# Refining a minibinder against a YecA family protein

The starting design was a 63-residue minibinder with a long helix and a short one, set against a largely helical, acidic face of a YecA family protein from Methylococcaceae. All structures and binding effects described here came from computation, not experiment.

Target sequence: MIYQTIDQTLREQGAEVTAAEAHGIATGMLCVDVRASQSNWLDELFGEGSAASGGNVVLGDLFEQTRSLLTDDDYTFDLMLPDVDEENLSEAVEAMRDWCQGFLFGIGFSQSSSNWTGDVGEIVKDIVEITKLEAISDDDDSEEGQEAFAEIQEYLRVAVQLIRTELSGSISRTTH

Starting binder: RRRRLGRGSPAYRLRQLVDERRPTVERILRRMAVQQIERRAARGEPPEVSPDLLYLLRFFFPR

The two are predicted to dock like this:
């Protein structure tokens, strides 16, 4: 599946992030600046001047697809997370935490947390709370837990679109 | 019927977050739908909500 392919590619090339975290970083960077470059993203994943920055078609395609989906008017963007059917719930929730950590990094949360107000601020606070979730035990892998996971995944999908819209209208970087 | 989800469990907390944000989600989705319809009409396209946005509306607000 696509998640495992991206995750394996990252691991084989020496990254210490999961596919979820890598996609979260890309999404956050592109929400702040639609013109963010894939080379900057790859530098965050592998370190500056890494060999991967010069030749990974699969990761480059992921970044450009993410840019395209975030900017289309049909709202087709979705998070890079494993399917619950393919992994147990605990692993899926861990990936969601990873995605949220990457997203917060990508938007620059730690650099300007006092700038997160209104609906964006409430959503960012929720994303922070997701990163603090404890590991789910196998006893919590239930139909109710799977439903809650699905609901949060769809919430994050909506949240990303709000954040992108608000940041593109509120934060302006101009050069002369 | 009694699930063993403790009130501090991650699954319980996830459900709480969604429930607390449902009014905000409704407001966002309504605005997205209006914007999509307006943009399509401005392009001379049918003023309809896309399948993905319709899915999100039905997911959060089934009737």
């Amino acid at each position: 599946m696509i998640y495992q392919t991206i995750d394996q590619t990252l691991r084989e090339q020496g990254a210490e992030v999961t596919a979820a975290e890598a996609h979260g970083i890309a999404t956050g960077m592109l929400c702040v600046d639609v013109r963010a470059s894939q080379s900057n993203w790859l530098d965050e994943l592998f370190g500056e001047g890494s060999a991967a920055s010069g030749g990974n078609v699969v990761l480059g395609d992921l970044f450009e697809q993410t840019r395209s989906l975030l900017t289309d008017d049909d709202y087709t963007f979705d998070l890079m997370l494993p399917d619950v059917d393919e992994e147990n719930l605990s692993e899926a929730v861990e990936a969601m935490r990873d995605w949220c950590q990457g997203f917060l990094f990508g938007i620059g949360f730690s650099q300007s947390s006092s700038n997160w107000t209104g609906d964006v601020g409430e959503i960012v606070k929720d994303i922070v709370e997701i990163t603090k979730l404890e590991a789910i035990s196998d006893d919590d892998d239930s139909e109710e837990g799977q439903e809650a996971f699905a609901e949060i995944q769809e919430y994050l999908r909506v949240a990303v679109q709000l954040i992108r819209t608000e940041l593109s209208g509120s934060i302006s970087r101009t050069t002369h | 019927r009694r699930r063993r989800l403790g009130r501090g469990s991650p699954a319980y907390r996830l459900r709480q977050l969604v429930d607390e944000r449902r009014p905000t989600v409704e407001r966002i989705l309504r605005r997205m739908a209006v914007q999509q319809i307006e943009r399509r009409a401005a392009r001379g396209e049918p003023p309809e909500v896309s399948p993905d946005l319709l899915y999100l509306l039905r997911f959060f607000f089934p009737r």

Along the binder's long helix, Leu14 and Val18 rested on target Ile152, Ile28 and Leu29 on target Val158, and Met32 on target Tyr75. Binder arginines paired with target carboxylates around these contacts. The short helix laid Leu56, Phe59 and Phe60 against target Glu154 and its neighbours.

Each step mutated the best design so far, called the parent. Residues belong to the binder unless identified as the target's.

## Step 1: L17I

Leu17, in the long helix, lay against target Asp126. The L17I variant's predicted binding was far stronger than the parent's, and the mutation was carried forward.

Ile17 kept that contact and also reached target Glu129 and Ile152, while nearby Leu14 met target Met96. Isoleucine is the same size as leucine but branches closer to the backbone, so the gain probably came from a better-fitting shape.

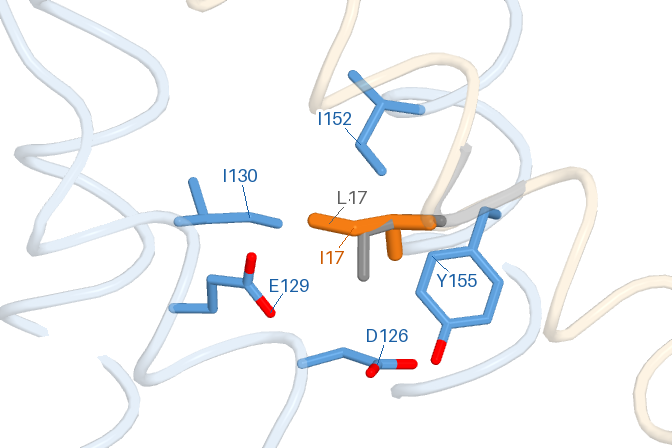
L17I near target Asp126, Glu129 and Ile152, with the old side chain gray, the new one orange and target residues blue. Each close-up shows one of several predicted models, with close polar atoms joined by dashes; some don't hold up in repeat predictions, and the text doesn't count them.

## Step 2: R2P and L14F

Arg2, in the opening loop, formed a salt bridge with target Glu143, and Leu14 touched target Met96, Leu133 and Ile152. In the model, the variant looked like neither a better nor a worse binder than the parent, which was retained.

Phe14 reached a wider hydrophobic patch, including target Val93, Ile130 and Phe149, while Pro2 lost the salt bridge. The effects may have cancelled, or both may have been small.

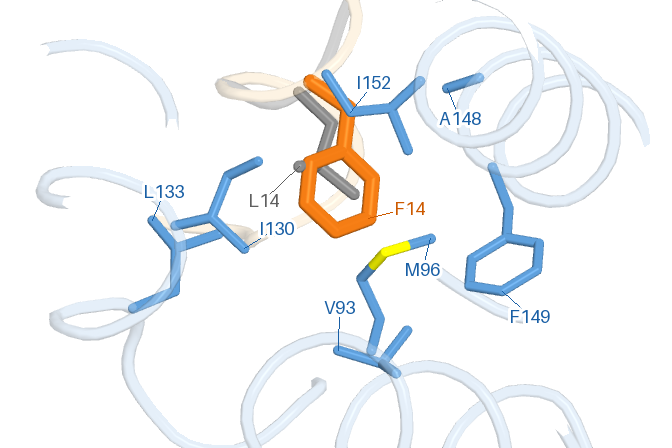
L14F among target Val93, Met96, Leu133, Phe149 and Ile152.

## Step 3: R3H and Q36D

Arg3, in the opening loop, grazed target Glu144. Gln36, late in the long helix, hydrogen-bonded to the backbone of target Asp73 and leaned on target Tyr75. Together, the mutations impaired predicted binding and were dropped.

His3 remained peripheral, but Asp36 lost the hydrogen bond, and Arg40 and Ser50 let go of target Asp74. A carboxylate was probably unwelcome beside this acidic loop, although Q36D was not tested alone.

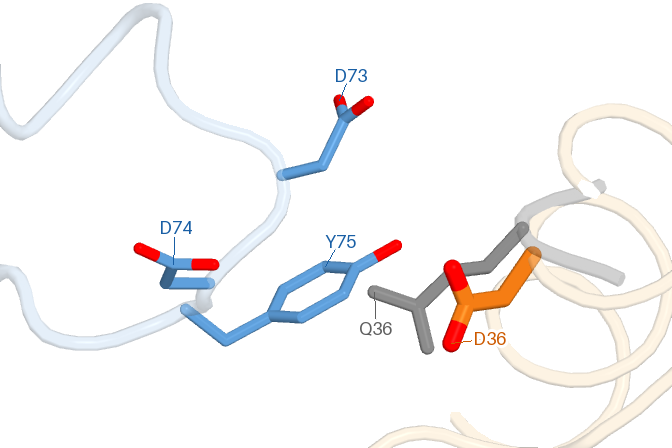
Q36D beside target Asp73, Asp74 and Tyr75.

## Step 4: L14Q, R40K and L56H

Leu14 occupied the hydrophobic patch, Arg40 paired with target Asp74, and Leu56 rested on target Glu154, Arg157 and Val158. This variant's computed binding was far weaker than the parent's.

The binder adopted a different pose, with Gln14 over by target Val158 and Thr165, Lys40 hardly engaged and His56 free. Making two leucine anchors polar plausibly undid the original fit, but no single mutation could be blamed.

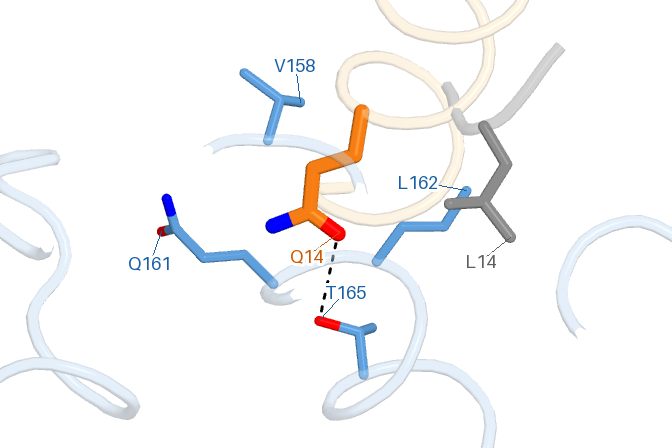
L14Q near target Val158, Gln161, Leu162 and Thr165, with the old binder laid onto the new pose.

## Step 5: R22K and R39N

In the parent, these long-helix arginines only brushed the target, Arg22 at its Glu151 and Arg39 at its Asp73. The modelled variant looked about as good a binder as the parent and was not adopted.

Lys22 had no stable partner, Asn39 stayed marginal, and Ser50 lost its hold on target Asp74. Neither arginine appeared essential in this setting.

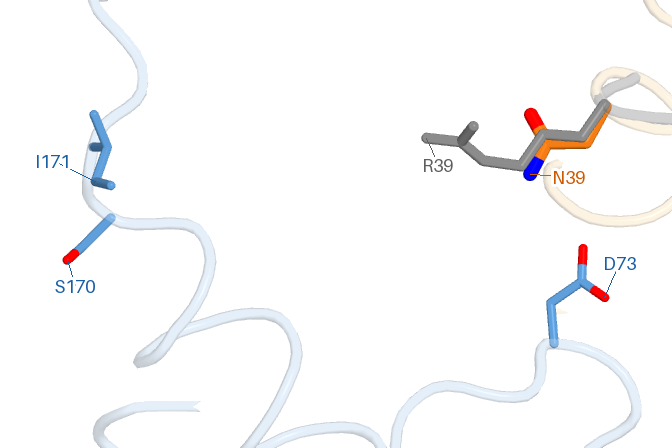
R39N with target Asp73, Ser170 and Ile171.

## Step 6: Q35E

Gln35, in the long helix, made only glancing contact with target Tyr75. Introducing Q35E had essentially no effect on predicted binding, so the parent stayed.

Glu35 made no lasting contact, suggesting that this position lay far enough outside the interface to tolerate a negative charge.

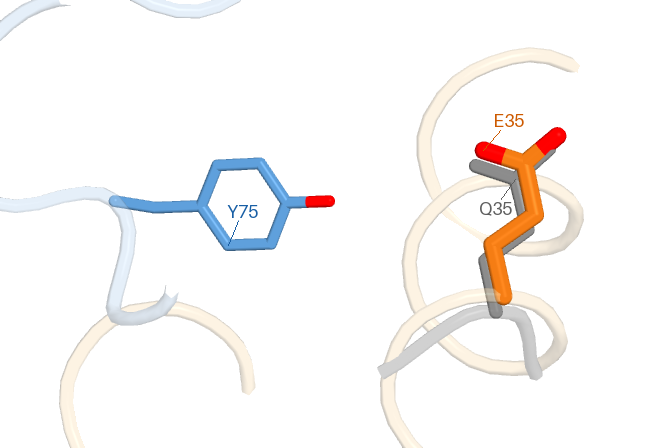
Q35E near target Tyr75.

## Step 7: R31A and F60S

Arg31, in the long helix, skimmed target Leu162, while Phe60 sat against target Glu154 and Tyr155. The variant's predicted binding was weaker than the parent's.

Neither new residue engaged the target, and Arg13, Leu14 and Ile17 also lost contacts. Removal of the aromatic ring seemed the likelier cause, though this pair could not establish that.

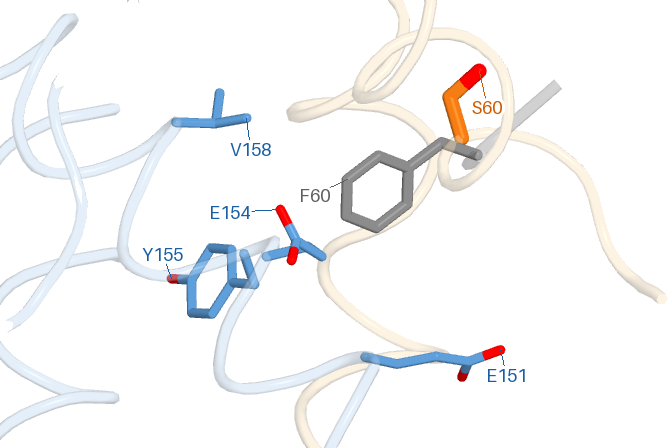
F60S beside target Glu151, Glu154, Tyr155 and Val158.

## Step 8: R21I

Arg21, in the long helix, lay against target Glu122 and Tyr155 and formed a salt bridge with target Asp126. In the prediction, R21I looked like a far worse binder than the parent.

Ile21 touched target Asp126, Ile152 and Tyr155, but the salt bridge vanished and the pose shifted. Arginine offers both a long stalk for packing and a charged tip, and packing alone apparently could not replace the combination.

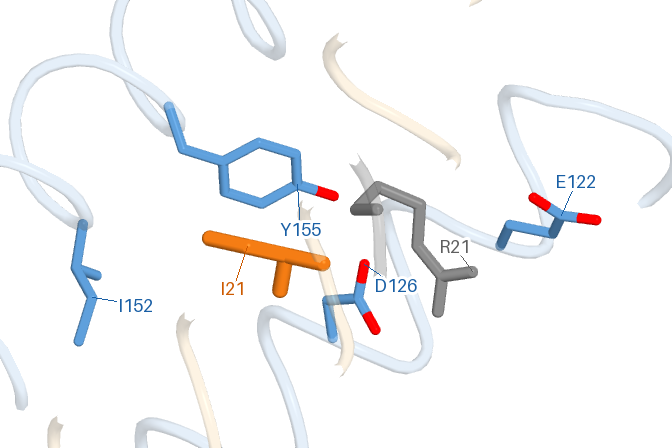
R21I among target Glu122, Asp126, Ile152 and Tyr155.

## Step 9: Y55K and F59H

On the short helix, Tyr55 lightly touched target Glu154 and Arg157, and Phe59 rested on target Glu151 and Glu154. These mutations impaired modelled binding and were discarded.

Neither replacement held on to the target, and the binder settled in a different pose. Aromatic rings can cover the carbon stems of glutamates, and that packing may have helped seat this helix.

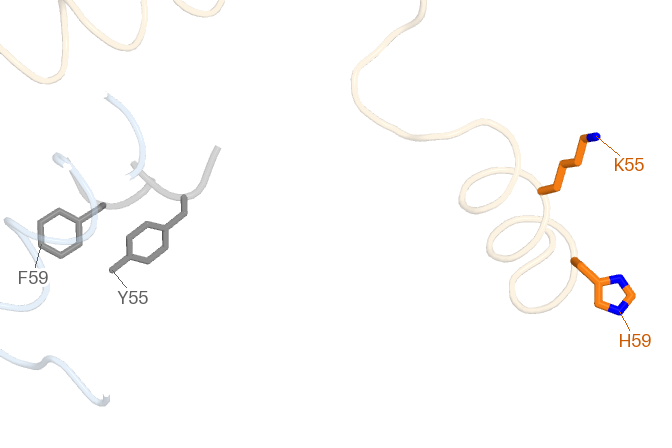
Y55K and F59H, with the old binder laid onto the new pose and no target residue close enough to draw.

## Step 10: R21W, Q36K and F59H

Arg21 paired with target Asp126, Gln36 bonded to the backbone of target Asp73, and Phe59 covered target Glu151 and Glu154. Binding of this variant was predicted to be far weaker than that of the parent.

The model could not place the binder reliably, so no new contacts could explain the result. Disturbing three separate attachment points may have been too much.

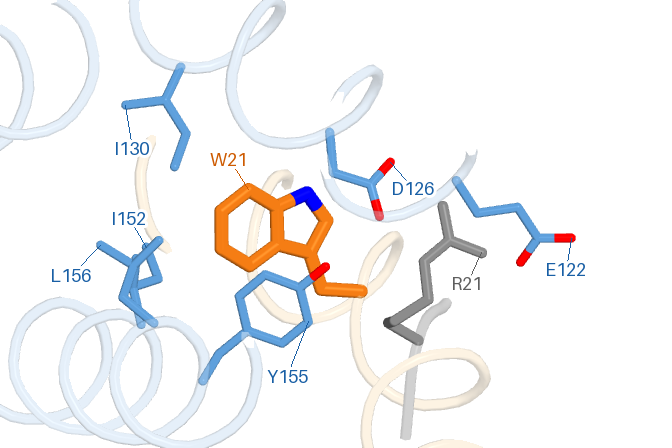
R21W with target Glu122, Asp126, Ile152 and Tyr155.

## Step 11: S9F, Q36D and R43N

Ser9, just before the long helix, grazed target Asp140. Toward the helix's other end, Gln36 and Arg43 both held target Asp73. The computed variant looked like a far worse binder than the parent.

Phe9 found target Ala135 and Ile136, but Asp36 and Asn43 disengaged, and Arg40 lost its salt bridge. As in step 3, Asp36 came with a looser grip on the acidic loop, which probably outweighed any new packing.

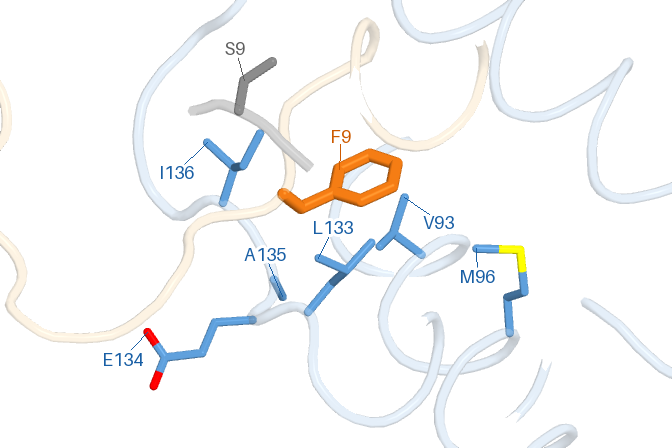
S9F near target Ala135 and Ile136, with the old binder laid onto the new pose.

## Step 12: M32F and Q35E

Met32 lay against target Tyr75 and Gln161, with Gln35 at the edge of that tyrosine. Introduced together, the mutations improved predicted binding, and the variant became the parent.

Phe32 kept both contacts and added target Leu162, while Glu35 had no steady partner. Because Q35E alone had been neutral in step 6, M32F probably supplied the gain, perhaps by filling the site with a broader, more rigid side chain.

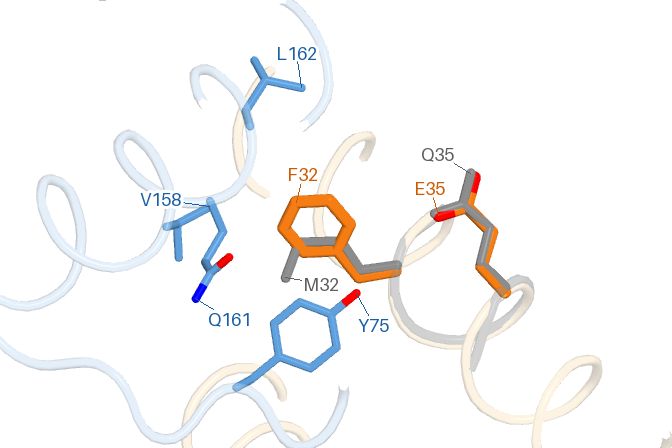
M32F and Q35E with target Tyr75, Val158, Gln161 and Leu162.

## Step 13: E20R

Glu20, in the long helix, had no regular contact with the target. The E20R variant's expected binding was on par with the parent's, and it was not kept.

Arg20 nevertheless formed salt bridges with target Asp126 and Glu129, so the contacts did not explain the outcome. In general, exposed ion pairs can add little, because water already solvates both charges well.

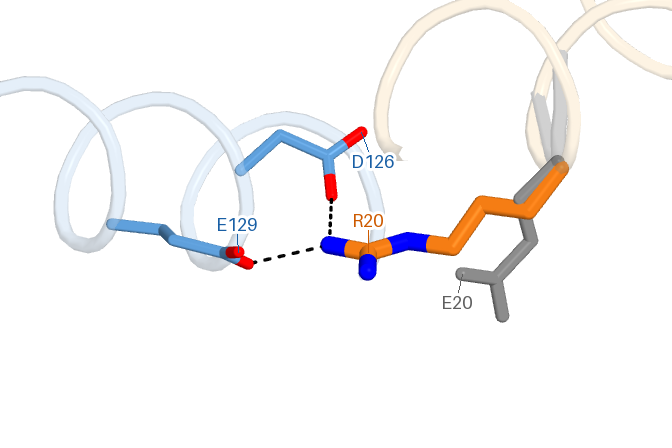
E20R beside target Asp126 and Glu129.

## Step 14: F60Y

Phe60 pressed against target Glu154 and Tyr155 from the short helix. In the model, F60Y looked like a worse binder than the parent.

Tyr60 hydrogen-bonded to the backbone of target Tyr155 but lost the earlier packing. Accommodating the hydroxyl may have displaced the ring, at a cost the new bond did not repay.

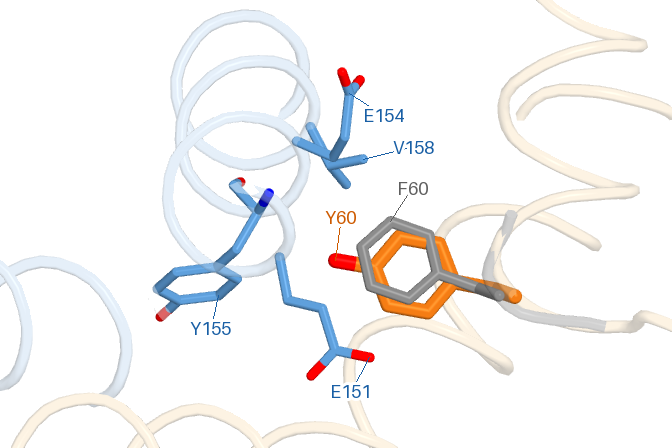
F60Y near target Glu154 and Tyr155.

## Step 15: F60R

The same Phe60, resting on target Glu154 and Tyr155, was next changed to arginine. This mutation impaired predicted binding.

Despite the nearby glutamates, Arg60 found no stable partner. Tyr55 and Phe59 gained contacts, while Leu56 lost target Glu154. With the serine and tyrosine variants, this suggested that position 60 was best served by a nonpolar ring.

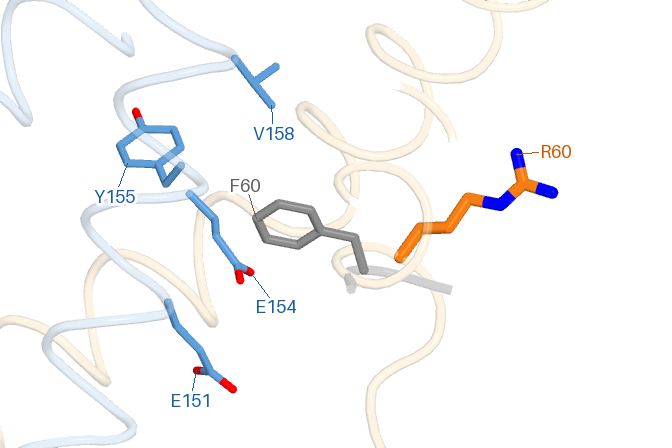
F60R near target Glu151, Glu154 and Tyr155.

## Step 16: P10S

Pro10, at the start of the long helix, touched target Leu133, Glu134 and Ile136. Computed binding of the P10S variant roughly matched that of the parent, which stayed in place.

Ser10 kept target Leu133 and hydrogen-bonded to the backbone of target Glu134, possibly making up for the lost packing.

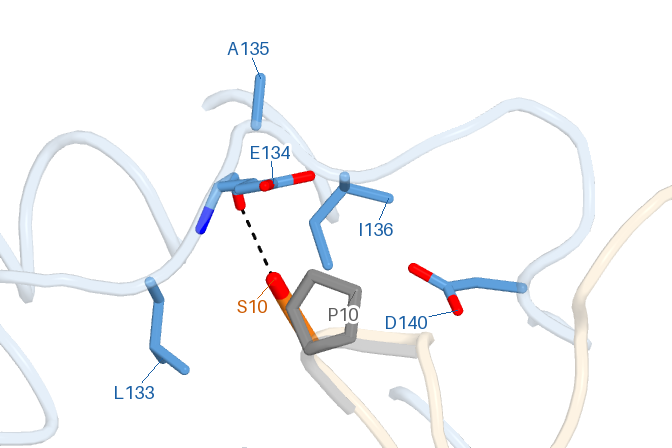
P10S beside target Leu133, Glu134 and Ile136.

## Step 17: R4H, V18A and Q36N

Arg4, in the opening loop, paired with target Glu144. Val18 touched target Glu151 and Ile152, and Gln36 held target Asp73 and Tyr75. In the prediction, the variant looked like a better binder than the parent, and all three mutations were kept.

His4 lost the salt bridge, and Ala18 retained valine's partners. Asn36 preserved glutamine's contacts and added a hydrogen bond to target Asp74, to which Arg43 also switched. Leu14 reached target Phe149. The extra bond or a closer fit around the smaller alanine could have helped, but no mutation was isolated.

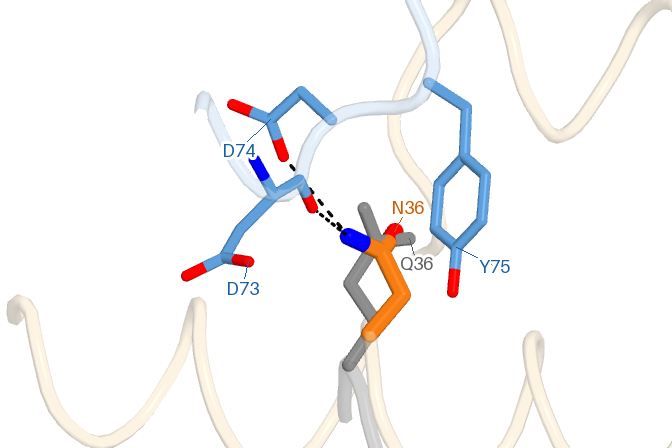
Q36N beside target Asp73, Asp74 and Tyr75.

## The final design and what the target favored

The best design came from step 17 and carried R4H, L17I, V18A, M32F, Q35E and Q36N. Its interface was modelled with confidence, and its predicted binding was far stronger than the starting design's.

Final binder: RRRHLGRGSPAYRLRQIADERRPTVERILRRFAVENIERRAARGEPPEVSPDLLYLLRFFFPR

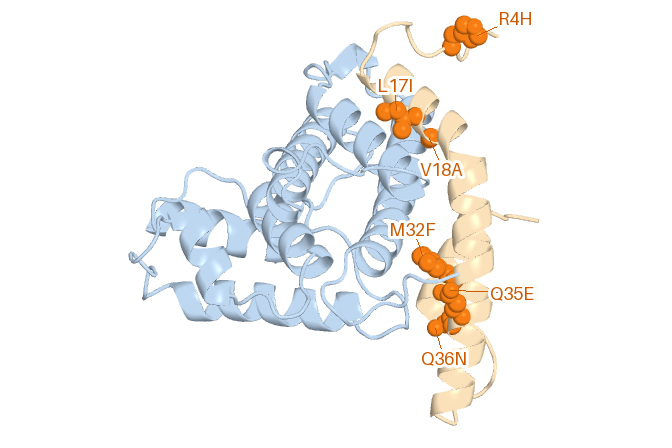
The final complex, with the target pale blue, the binder pale orange and side chains that differ from the start as orange spheres.

Although the target surface was acidic, the clearest predicted gains came from hydrophobic fit. The predictions favored isoleucine at binder position 17, reaching target Ile152, and probably phenylalanine at 32, against target Tyr75 and Leu162. They also favored keeping Phe60 over tyrosine or arginine. Combined mutations suggested, less firmly, keeping a large hydrophobic residue at 14, along with Leu56 and the rings at 55 and 59.

Among polar contacts, the predictions favored Arg21 against target Asp126 and a neutral amide at 36, asparagine in the best design, against the target's Asp73–Tyr75 loop. They disfavored variants with aspartate at 36 or polar replacements for the hydrophobic anchors. Positions 10, 20, 22, 35 and 39 tolerated the changes tried, but even new salt bridges at 20 brought no predicted benefit.